Researcher: The target is bacterial 3-dehydroquinate dehydratase: MSASRKSPGNAAARGGRSASRTLRVLFVNGPNLNVLGTREPERYGRKTLEEIRREVAAAGRKEGAAVDFFQSNHEGEIVARLQEAAGSADGIVINPAGFTHTSVAIRDALIYSGLPSVEVHLSNPAGREPFRKVSMIEDVVVGRISGFGGFGYLLSLYALLDHLRKEEARGGA

The starting minibinder is: MKKFKFYSIDDKRLIFFLELAVDKFIDEYENAHYELVEYTKGGIRLKLRSEDGTEAEIFFNFDR

Predicted complex (target, then binder):
Amino acid sequence: MSASRKSPGNAAARGGRSASRTLRVLFVNGPNLNVLGTREPERYGRKTLEEIRREVAAAGRKEGAAVDFFQSNHEGEIVARLQEAAGSADGIVINPAGFTHTSVAIRDALIYSGLPSVEVHLSNPAGREPFRKVSMIEDVVVGRISGFGGFGYLLSLYALLDHLRKEEARGGA
Amino acid sequence: MKKFKFYSIDDKRLIFFLELAVDKFIDEYENAHYELVEYTKGGIRLKLRSEDGTEAEIFFNFDR
């Protein structure tokens, strides 16, 4: 944390920061995504989470953005990482996996972060249970992309960067 | 299947990737169609559906 550069009087000094700084996007991935590519490839595809990470990191470099990538099977670790994002990231792409449908804790951590967020899901399987249509975060996020496999992560990155750049343009100058 | 236009989005790179995603879904799934197409204030909601019930969604709320 560059705390020595934090200045209360400079919190609104957008011109210098907007003109020269790298946007930082945090990707947060929930349970079971660490076995992506070997589990139910007919449903979730064959692309691994590491392959997705490499693709979004490369896209980030091309866009002049920094990408951080996190995965945990533990709700509390996801909550903690989202809380840390408030001081270290500009926006979030989140795939809460199964926690999508149940976790008020992750919802509250996203709200706490105050960061624009895009919700992403790999698949939208046929015959899905009614509870899978519920997202505890869909009314918190600025975007939601589902059913495009790993390509949805790239879409989420570009959508979030477009949003972040427009927010800086409105506040910058 | 008719091409959807992303009228509320002006970033050409984002539009390119959105169009590519839709084209890939349409090419991959039998009788794919737009189930929902809606412009919202500051955003868009798009749902795609195939004959076997596979769904995909793109939703943005740009006025948040």

Modeller: All structures and binding effects here are computed predictions, untested by experiment.

Researcher: The first step is Ala56Gly, in the binder's third strand, where alanine rests against target Gly147 and Phe148. Keep or toss, binding-wise?

Modeller: Toss; predicted binding worsens. Glycine only grazes that patch, and binder Asp10 loses its salt bridge to target Lys166, although binder Lys24 and Phe25 gain contacts. The alanine methyl probably fills a small space and helps steady the strand.

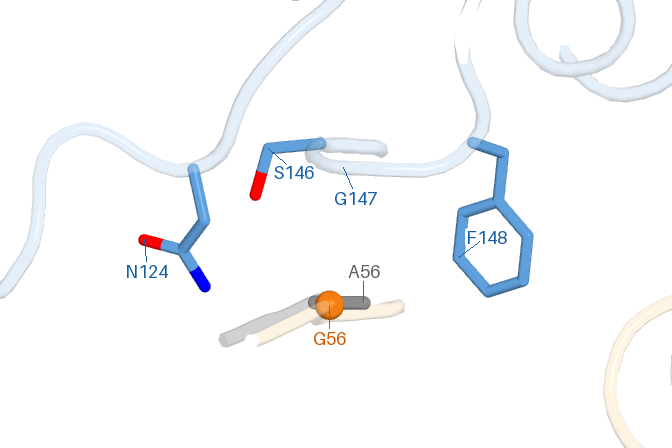
Ala56Gly, with the old side chain gray, the new residue orange, and target Asn124, Ser146, Gly147 and Phe148 blue. In every panel, a dashed line is a polar contact in that particular model; the text follows the consensus of the predictions, so the two can differ.

Researcher: Binder Asp52, in a loop, brushes target Ala126. Is binding preserved, improved or reduced following Asp52Leu?

Modeller: Preserved, by prediction, and the baseline stays. Leucine finds no lasting contact, so the added hydrophobic surface seems to have nothing to cover.

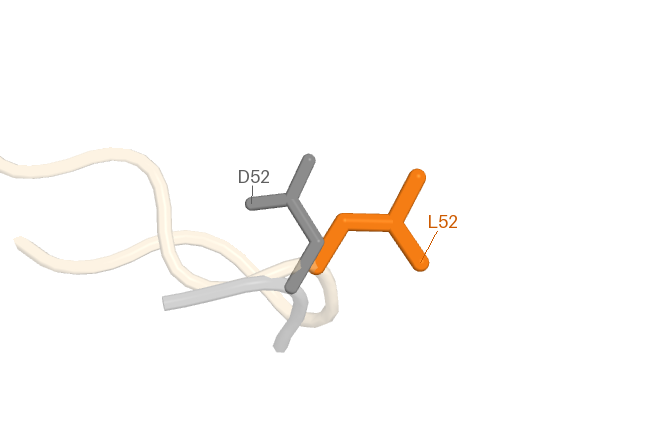
Asp52Leu, with no target residue near enough to draw.

Researcher: Phe25, on the binder's helix, lightly touches target Phe148. Compared with the baseline, does Phe25Asp improve binding?

Modeller: No, predicted binding declines sharply, and no reliable bound arrangement emerges. So light a contact hardly explains that. The ring may support the binder's own core, where a charge would be costly.

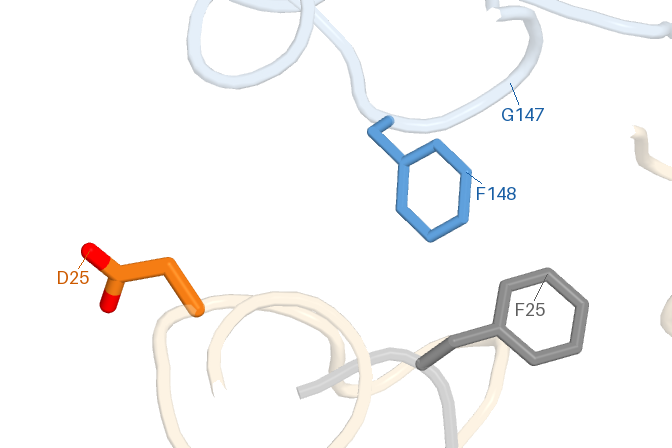
Phe25Asp laid onto the earlier design's pose, beside target Gly147 and Phe148.

Researcher: On the same helix, Leu14 lies against target Tyr158, Ala159 and Asp162. What happens when the binder carries Leu14Ala?

Modeller: Binding is expected to deteriorate. Alanine has no steady contact with the target, and nearby contacts rearrange. It is probably too short to reach the target's helix.

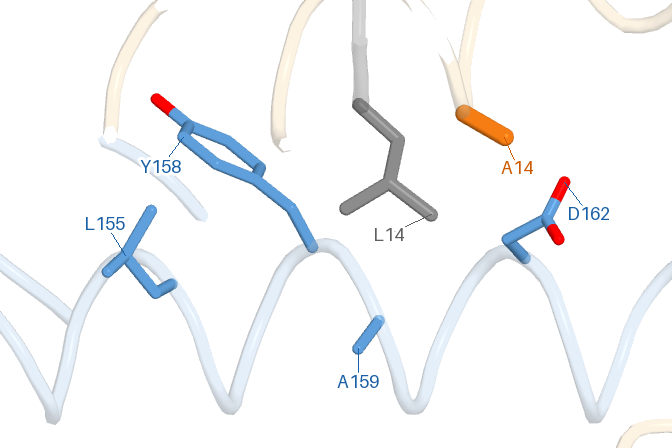
Leu14Ala opposite target Leu155, Tyr158, Ala159 and Asp162.

Researcher: Phe60, in the binder's third strand, presses on target Ile145 and Ala159. Phe60Pro: keep or toss?

Modeller: Toss; modelled binding is far worse, and the binder cannot be placed with confidence. Proline lacks a backbone NH and likely distorts the strand, whose neighbouring residues hydrogen-bond to the target's backbone.

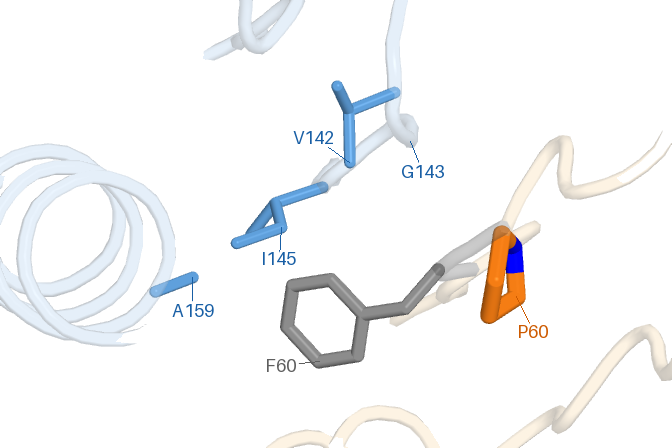
Phe60Pro near target Val142, Gly143, Ile145 and Ala159.

Researcher: Back to binder Leu14, against target Tyr158, Ala159 and Asp162. Does Leu14Phe preserve, improve or reduce binding?

Modeller: It preserves predicted binding, so the baseline retains leucine. The ring meets target Leu155, Tyr158 and Ala159. Taken with the alanine result, this suggests the position needs hydrophobic bulk more than one exact shape.

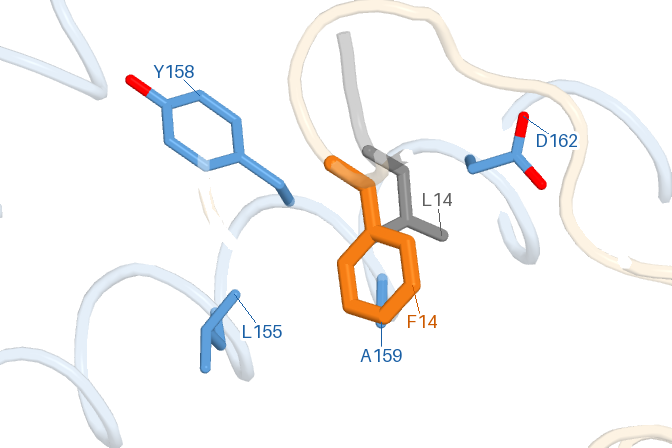
Leu14Phe opposite target Leu155, Tyr158, Ala159 and Asp162.

Researcher: Phe59, in the binder's third strand, leans on target Arg144 and shares a backbone hydrogen bond with it. Does Phe59Glu bind better than the baseline?

Modeller: No, computed binding is on a par, and the swap is not adopted. Glutamate keeps the backbone bond and forms a salt bridge with Arg144, while binder Glu57 loses its own bridge to that arginine. The trade may simply cancel out.

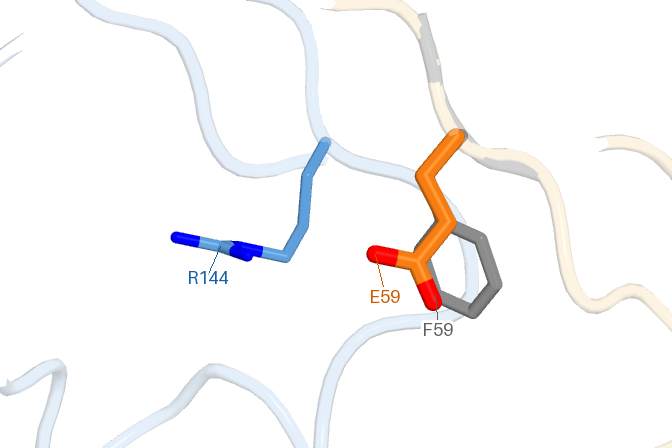
Phe59Glu beside target Arg144.

Researcher: Glu38, in the binder's first strand, has no stable contact with the target. What happens to binding with Glu38Ser?

Modeller: It is predicted to improve, and this becomes the baseline. Serine makes no stable contact either, but the binder shifts. Its Asp11 takes over from Asp10 in pairing with target Lys166, its Arg13 forms a salt bridge with target Asp162, and its Phe17 reaches target Leu155. Binder Asp10 also no longer sits close to the like-charged Asp162. Better charge pairing may account for the gain, though the contacts do not explain how the swap causes the shift.

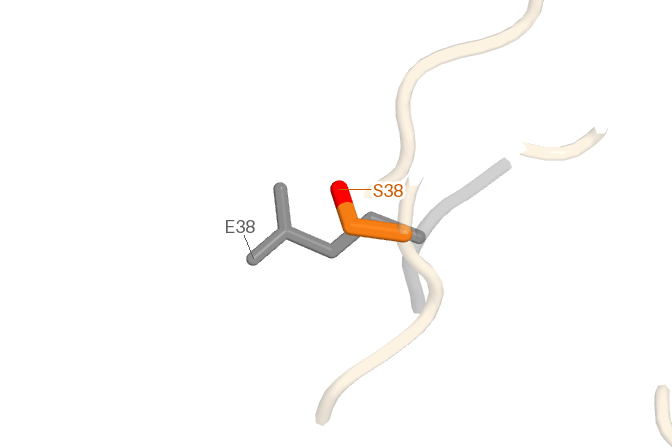
Glu38Ser, with no target residue within drawing range.

Researcher: In this baseline, Glu57 in the binder's third strand shares a backbone hydrogen bond with target Ser146. Glu57Ser: keep or toss?

Modeller: Either; predicted binding is unaffected, so glutamate stays. Serine makes the same bond, presumably because a backbone interaction asks little of the side chain.

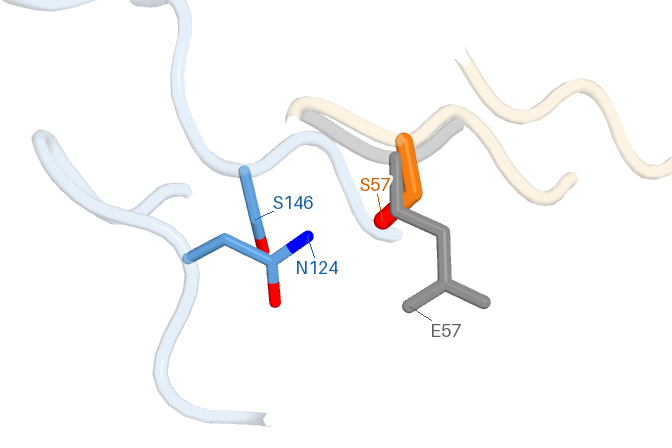
Glu57Ser near target Asn124 and Ser146.

Researcher: Binder Ala56 still sits against target Gly147 and Phe148. Is binding preserved, improved or reduced following Ala56Tyr?

Modeller: Greatly reduced in the prediction, with no dependable placement on the target. The strand runs close to the target here, probably leaving no room for a ring.

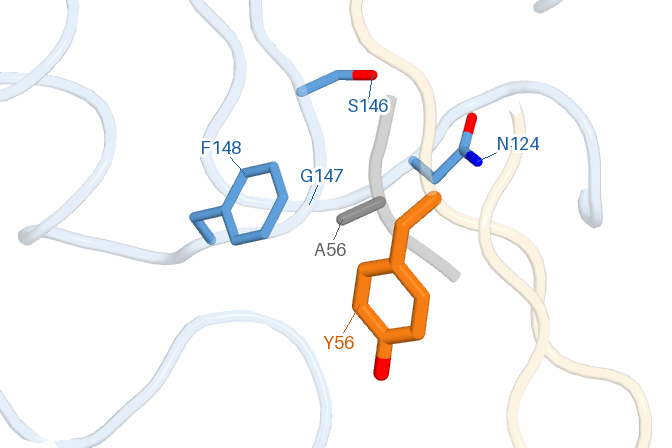
Ala56Tyr beside target Asn124, Ser146, Gly147 and Phe148.

Researcher: The next step is Phe62Leu, at a binder loop position with no consistent target contact. Is binding better than the baseline's?

Modeller: No, computed binding falls a long way. Leucine also makes no consistent contact, and binder Arg64 loses touch with target Asp139, which seems too little to explain the drop. Phenylalanine might help hold the binder's own shape.

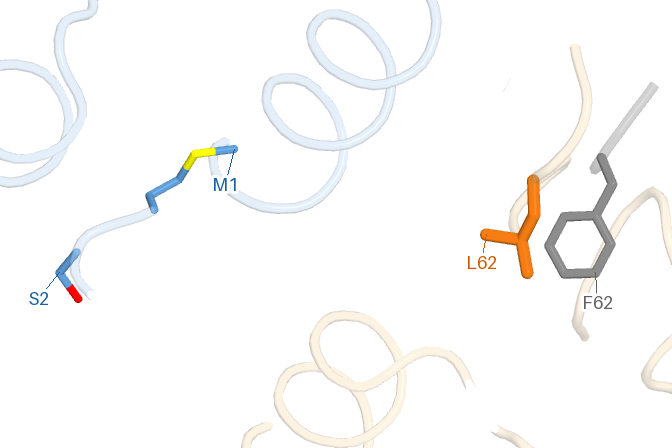
Phe62Leu with target Met1 and Ser2.

Researcher: Asn61, in the binder's third strand, hydrogen-bonds backbone to backbone with target Val142. What happens when the binder carries Asn61Val?

Modeller: Binding is expected to stay level, and the baseline is unchanged. Valine suits strands and retains the bond, so the asparagine side chain appears dispensable.

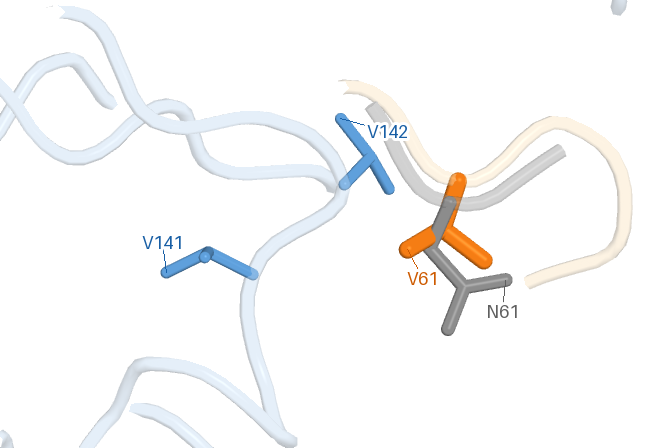
Asn61Val beside target Val141 and Val142.

Researcher: Binder Glu57 again, with its backbone bond to target Ser146. Keep or toss Glu57Gln?

Modeller: Either; modelled binding is about the same, and glutamate remains. The bond persists with glutamine. As with serine, removing the charge seems to cost nothing in this baseline.

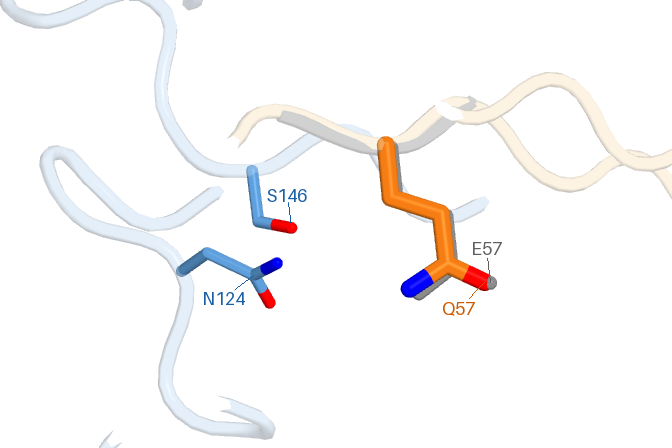
Glu57Gln near target Asn124 and Ser146.

Researcher: Ala21, on the binder's helix, nestles against target Phe148 and Leu155. Does Ala21Ile leave binding preserved, improved or reduced?

Modeller: Predicted binding is much reduced, and no convincing complex emerges. Although the patch is hydrophobic, the larger, branched side chain probably wedges the two surfaces apart.

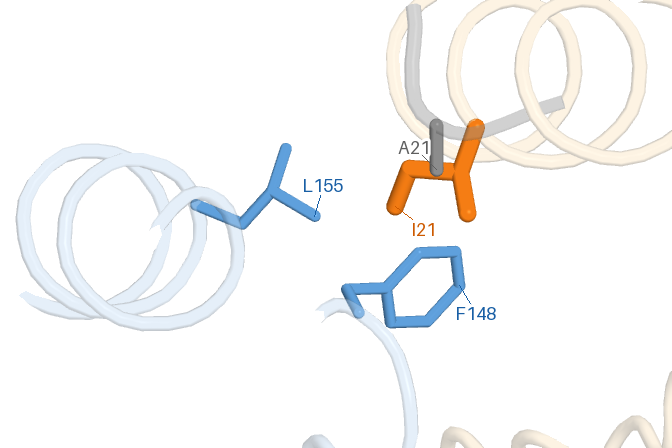
Ala21Ile facing target Phe148 and Leu155.

Researcher: Binder Phe60 now contacts target Gly143, Ile145 and Ala159. Does Phe60His improve on the baseline?

Modeller: No, predicted binding declines steeply. Histidine only skims target Val142, Gly143 and Asp162, though binder Asn61 settles against Val142. A polar ring is likely a poor match for this largely nonpolar spot.

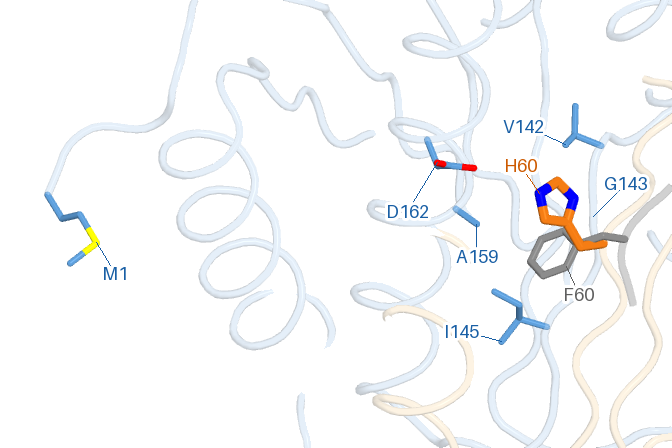
Phe60His near target Val142, Gly143, Ile145, Ala159 and Asp162.

Researcher: Starting from the same contacts with target Gly143, Ile145 and Ala159, what happens when the binder carries Phe60Leu?

Modeller: Binding is predicted to improve, making this the baseline. Leucine lightly touches target Val142, Gly143 and Ala159, and binder Asn61 again settles against Val142. Histidine brings similar changes, so contacts alone do not explain the gain. Leucine may fit more easily than phenylalanine while staying nonpolar and, unlike proline, preserving the strand.

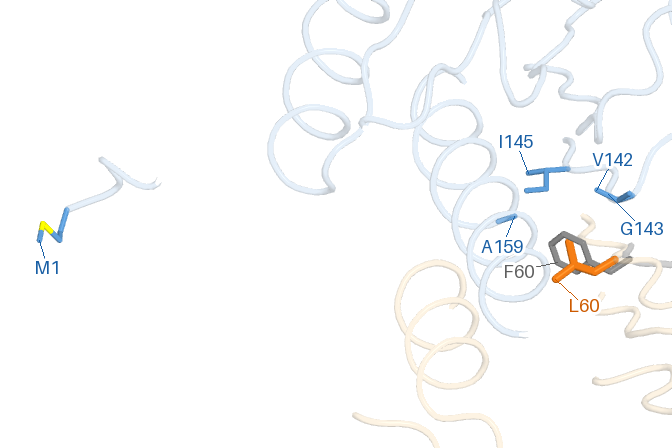
Phe60Leu near target Val142, Gly143, Ile145 and Ala159.

Researcher: Ala56Ile replaces the binder alanine lying against target Gly147 and Phe148. Keep or toss?

Modeller: Toss; computed binding is far worse, with no trustworthy bound position. Isoleucine normally suits strands, so crowding is the likelier cause. Glycine appears too small here, and both isoleucine and tyrosine too large.

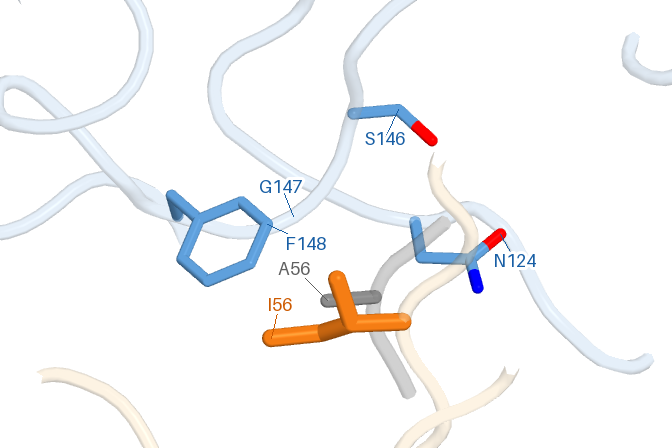
Ala56Ile beside target Asn124, Ser146, Gly147 and Phe148.

Researcher: Which design is best overall?

Modeller: The one carrying Glu38Ser and Phe60Leu. Its predicted binding is far better than the starting design's, and its interface is modelled with confidence. Its sequence is: MKKFKFYSIDDKRLIFFLELAVDKFIDEYENAHYELVSYTKGGIRLKLRSEDGTEAEIFLNFDR

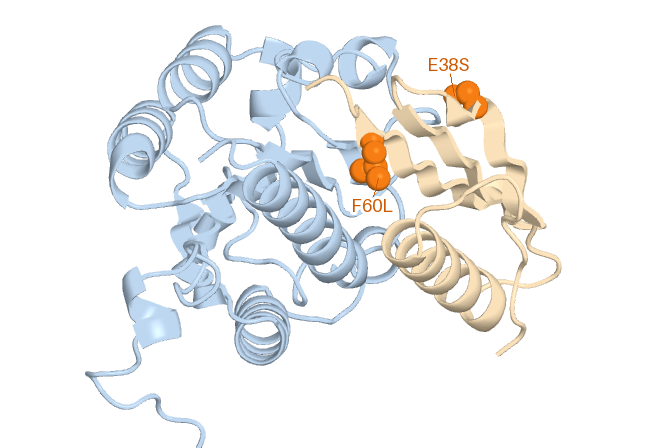
The whole final complex, with the target pale blue, the binder pale orange, and the Glu38Ser and Phe60Leu side chains as orange spheres.

Researcher: What does this target want from a binder?

Modeller: The predictions favor a strand paired with the target's own, through backbone bonds from binder positions 57, 59 and 61 to target Ser146, Arg144 and Val142. Those three positions tolerate the swaps tried. Alongside, binder Phe17, Leu20, Phe25, Leu48 and Ile58 cover a hydrophobic surface that includes target Ile145, Phe148, Phe151, Leu155 and Tyr158. At the rim, binder Asp11 and Arg13 pair with target Lys166 and Asp162.

Within the binder, the predictions favor alanine at the snug positions 21 and 56, leucine at 60, and serine over glutamate at 38. Position 14 prefers a large hydrophobic side chain in the starting pose, although it is not among the final contacts. They argue against extra bulk at 21 or 56, glycine at 56, proline or histidine at 60, and aspartate at 25. They also favor retaining Phe62, which appears to matter even without a steady contact with the target.